The target was methylated-DNA--[protein]-cysteine S-methyltransferase from Methanosarcinaceae, a DNA repair protein. The site consisted of helices and adjoining loops, with a hydrophobic patch bordered by charged side chains.

Target sequence: MSTVRIDLLCQDFVKYISGRKRDFSEYDLDLSHLTEFEQMVLNETREIPYGETITYSELAKRIKKPRASQAVGKVLSKNPYPIVIPCHRVVSKSGLGGFGGGFNPQKLEEKKKLIELEKNYKKDKI

Starting minibinder, 66 residues: MSLEEKLKTLVEFVKKKDPKVAERGEEAMKKVEDDLEGMFLALFTIVLLNFDPEIVEEVLEILMKQ

The binder's third helix lay against target residues I6, C10, F13, Y81, P82 and I83. Around it, the binder formed salt bridges with the target's R5, D7, K107 and E110. All structures and outcomes here were computed by a prediction model rather than measured, and real binding may differ.

## Step 1: F44→H

Variant F44→H showed a large loss in predicted affinity. In binder helix 3, F44 had packed against target C10 and F13, whereas the histidine variant could not be placed reliably. A smaller, polar ring probably suited this hydrophobic surface poorly. The starting design was kept.

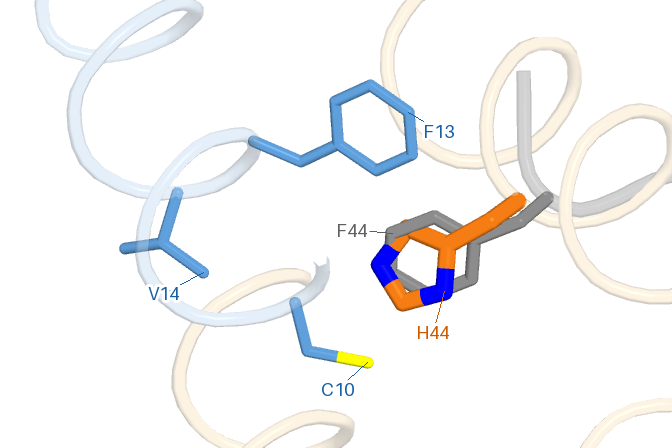
F44→H near target C10, F13 and V14, with the old side chain gray, the new one orange and target residues blue. The close-ups each come from a single predicted structure, whose polar contacts are dashed; the discussion ignores those that don't recur across predictions.

## Step 2: E27→W

Per the model, E27→W probably left recognition of the target intact. E27 in binder helix 2 had formed a salt bridge with target K107, while tryptophan found no lasting partner. The bridge thus appeared dispensable, but the mutation offered no advantage and was dropped.

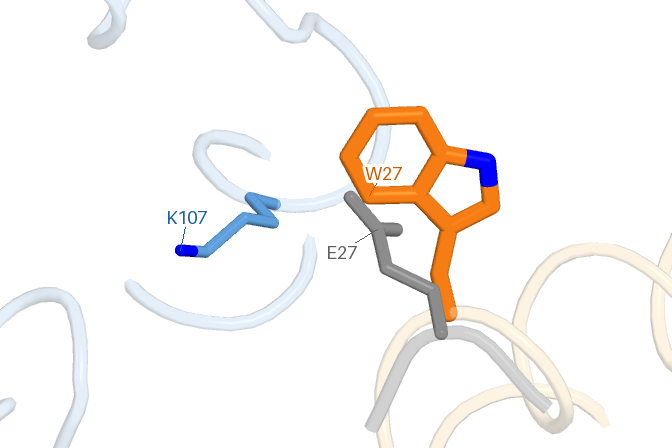
E27→W beside target K107.

## Step 3: E37→R

Following E37→R, predicted binding was essentially unaltered. This helix 3 position lost its salt bridge with target R5, stayed against I6 and reached M1. Elsewhere, binder K6 lost its bridge to target D7, while binder K31 gained a hydrogen bond to the backbone of target G100. Such exchanges may have cancelled out, and E37 stayed.

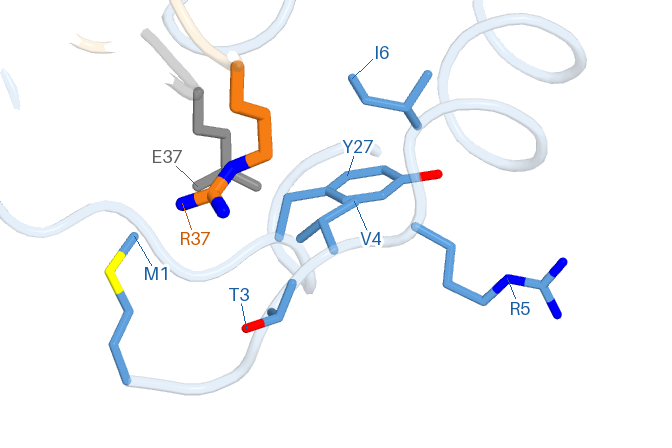
E37→R with target M1, R5 and I6.

## Step 4: L41→V

The binder carrying L41→V was predicted to bind more strongly than the best design so far. In helix 3, leucine had contacted target I6, L9 and Y81; valine kept Y81 and met F13. The shorter, still hydrophobic side chain may have let the helix settle more snugly against these aromatic rings. V41 was carried forward.

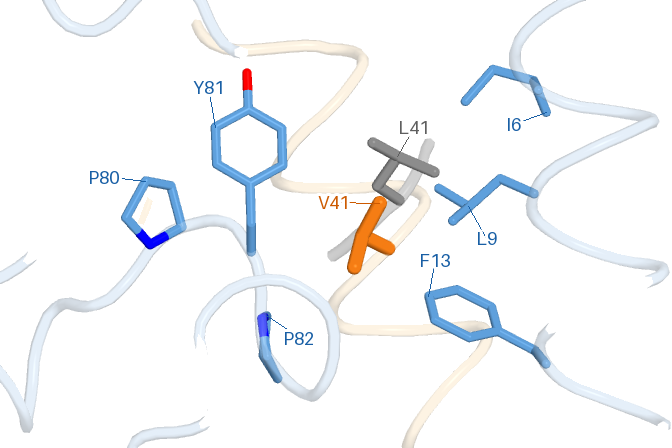
L41→V among target I6, L9, F13 and Y81.

## Step 5: V14→T

After V14→T, the binder likely bound tighter, according to the model. Neither valine nor the similarly shaped but more polar threonine made steady contact with the target from this position in binder helix 1, so the contacts did not explain the gain. T14 was retained alongside V41.

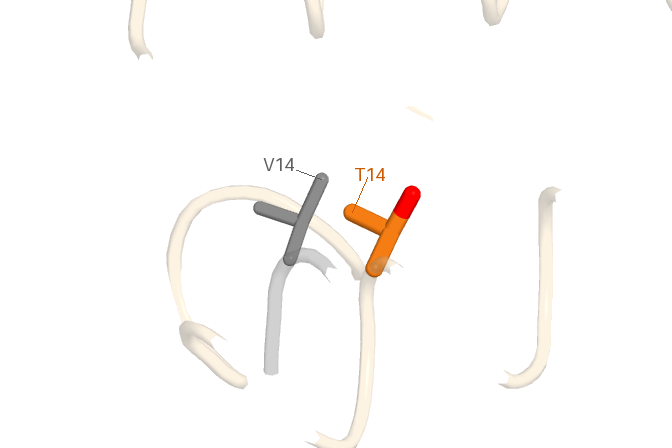
V14→T in the binder, with no target residue close enough to draw.

## Step 6: R24→Q, G38→K and L49→N

The variant combining R24→Q, G38→K and L49→N suffered a large loss in computed affinity. Previously, binder R24 had paired with target E110, G38 had grazed target Y81, and L49 had rested on target E110 and L114. No dependable arrangement of the new complex emerged. A lost salt bridge, crowding by lysine or weaker hydrophobic packing could each have contributed, and the set was discarded.

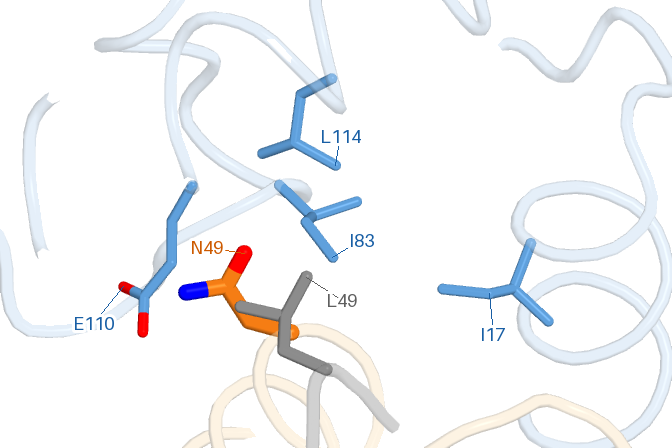
L49→N near target I17, I83, E110 and L114.

## Step 7: D35→N, T45→V and N50→H

Per the model, D35→N, T45→V and N50→H together probably enhanced recognition of the target greatly. In a binder loop, N35 gave up a hydrogen bond to target Y81 but removed a negative charge near target D30. In helix 3, T45 had contacted target F13, and valine, with a methyl in place of the hydroxyl, also reached P82 and I83. Where binder N50 had only brushed target Q106 and E110, histidine packed against them and hydrogen-bonded to E110.

Less repulsion, a better hydrophobic match and a firmer polar contact were all plausible causes, though none was tested alone. All three mutations were carried forward.

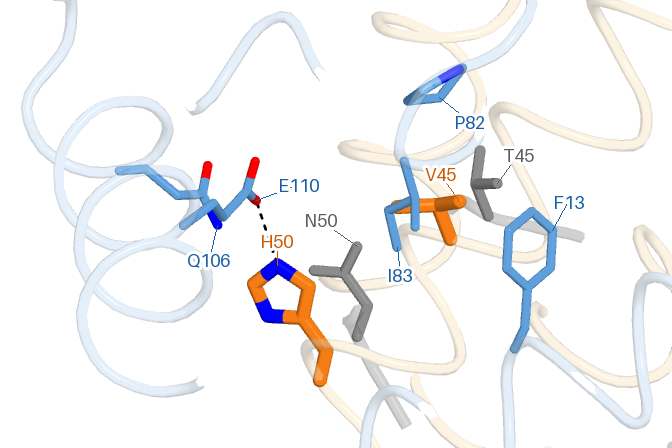
T45→V and N50→H with target F13, P82, I83, Q106 and E110.

## Step 8: P53→L

Following P53→L, modelled binding was about the same. Proline in binder helix 4 had no stable target contact, and leucine merely skimmed target V14, I17 and S18, probably burying too little surface to matter. P53 remained.

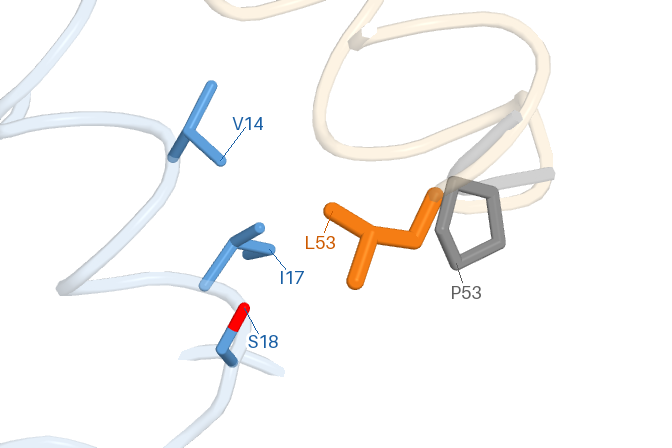
P53→L near target V14, I17 and S18.

## Step 9: M64→Q

With M64→Q, the binder was expected to bind about as strongly as the best design so far. Methionine in helix 4 had lain against target D7 and Q11, while glutamine kept only D7. This polar edge seemed to tolerate either flexible side chain. The mutation was not adopted.

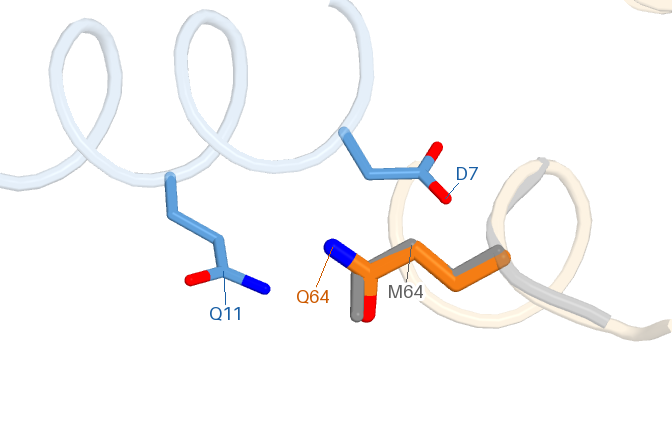
M64→Q beside target D7 and Q11.

## Step 10: K6→F

After K6→F, the binder was predicted to bind more loosely. Lysine in helix 1 had contacted target T3 and formed a salt bridge with D7. Phenylalanine leaned on target I6 instead, and binder M64 lost touch with target Q11. The new hydrophobic contact apparently could not repay these losses, so K6 stayed.

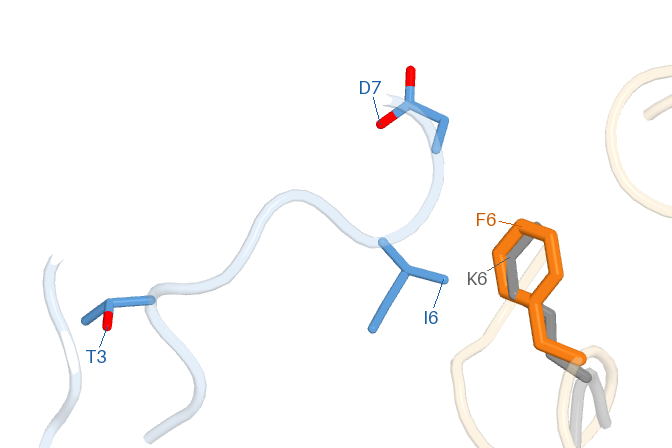
K6→F with target T3, I6 and D7.

## Step 11: G38→I, L49→Q and E57→I

The variant with G38→I, L49→Q and E57→I showed a steep fall in predicted affinity. Binder I38 packed more fully than glycine against target P80 and Y81, while position 57 still only grazed target V14. Binder Q49 stayed against target E110 and L114 and hydrogen-bonded to the E110 backbone, but lost leucine's packing and backbone hydrogen bond with target K113.

Other contacts disappeared too, including that of binder V32 with target P80. Bulk at 38 or polarity at 49 may have unsettled the interface. None of the mutations was kept.

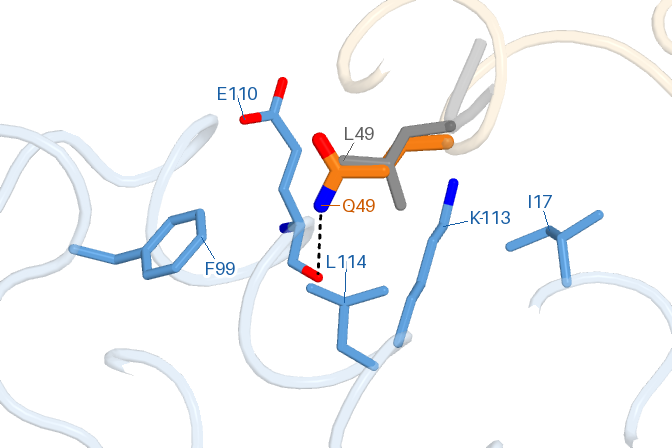
L49→Q among target E110, K113 and L114.

## Step 12: K15→E, V32→H and M64→Q

Per the model, K15→E, V32→H and M64→Q probably left recognition unchanged. Binder position 15 had no steady target contact with either charge, and histidine in helix 2 rested on target P80 as valine had. Binder Q64 again kept target D7 and lost Q11. These modest contact changes fitted the outcome, and the set was dropped.

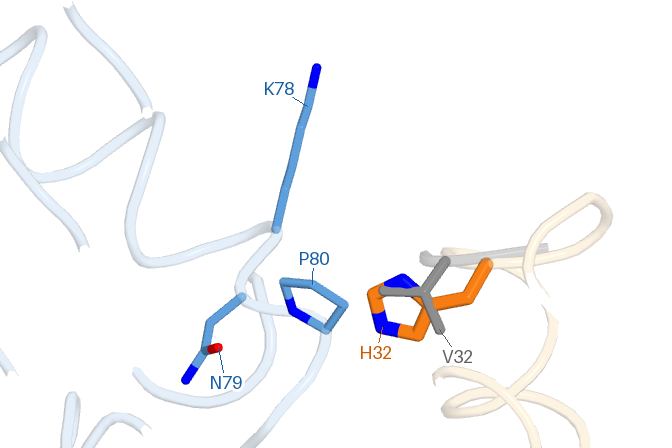
V32→H beside target K78, N79 and P80.

## Step 13: K31→E

Following K31→E, computed binding was practically unaltered. Lysine in binder helix 2 had sat near the like-charged target K107, and glutamate formed a salt bridge with it. Water may have screened these charges enough that the reversal mattered little, consistent with the tolerated loss of a K107 bridge in step 2. K31 was retained.

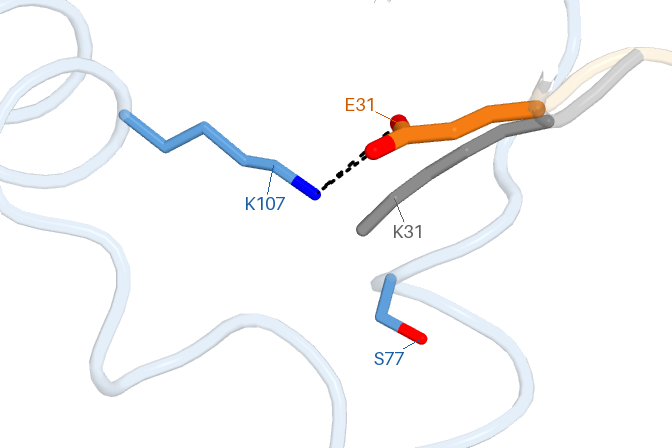
K31→E near target S77 and K107.

## Step 14: K31→Y, L49→E and L60→I

The binder bearing K31→Y, L49→E and L60→I was predicted to bind far more weakly than the best design so far. Binder K31 had been near target K107, L49 against target E110, K113 and L114, and L60 against target C10 and Q11. The variant could not be positioned with confidence. A negative charge at 49, beside target E110, was a plausible cause, although the other mutations could have contributed. All were rejected.

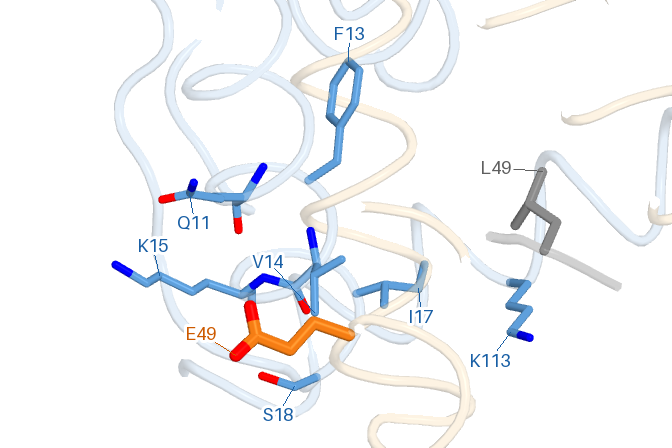
L49→E, with the variant laid onto the earlier design's pose, near target F13, I17 and K113.

## Step 15: F44→Q

After F44→Q, the modelled binder likely bound much more loosely. Glutamine still touched target C10 and F13, though binder K6 lost contact with target T3. Together with the histidine result, this suggested that reaching the patch was not enough: position 44 seemed to need a broad, nonpolar surface. F44 stayed.

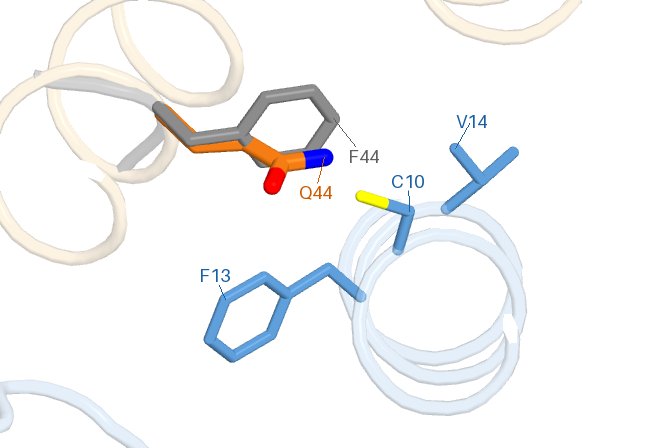
F44→Q with target C10, F13 and V14.

## Step 16: V45→L

Variant V45→L brought a large loss in expected affinity. Valine had nestled against target F13, P82 and I83, but leucine held no consistent contact. The binder shifted, and its E37 parted from target M1 and Y81. A space that accommodated threonine and valine was probably too tight for the longer leucine, so V45 was kept.

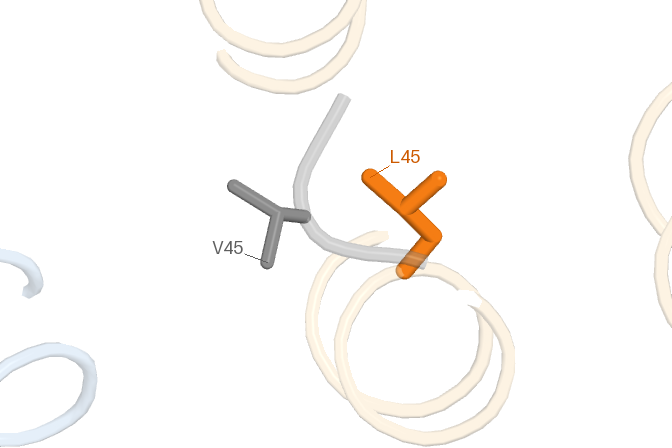
V45→L, with the old binder laid onto the new pose and no target residue close enough to draw.

## The resulting design

The best design overall came from step 7 and carried V14→T, D35→N, L41→V, T45→V and N50→H. It was predicted to bind far better than the start, with a confidently modelled interface.

Final sequence: MSLEEKLKTLVEFTKKKDPKVAERGEEAMKKVEDNLEGMFVALFVIVLLHFDPEIVEEVLEILMKQ

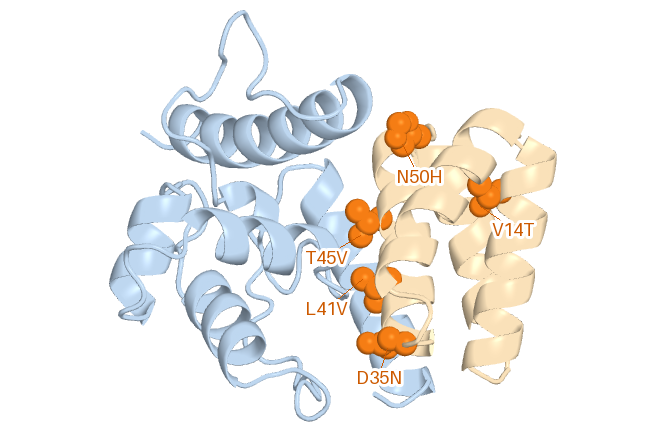
The whole final complex, with the target pale blue, the binder pale orange and side chains that differ from the start as orange spheres.

## What this target wants

The predictions favored a hydrophobic face on binder helix 3, with F40, V41, F44, V45 and L48 covering the target patch around C10, F13 and P82. Size appeared to matter: phenylalanine suited position 44, while compact valines suited 41 and 45. Around this core, the favored design paired binder K6 with target D7, binder R24 and H50 with target E110, and binder L49 with target K113 and L114. Binder N35, V45 and H50 improved predicted binding as a group, and T14 helped without an evident contact.

The predictions argued against polar residues at binder position 44, leucine at 45 and phenylalanine at 6. Polar or charged replacements for L49 and bulky ones for G38 also looked risky, though they appeared only in combinations. The changes tried at binder positions 15, 27, 31, 32, 37, 53 and 64 brought no predicted gain, even when a new salt bridge formed.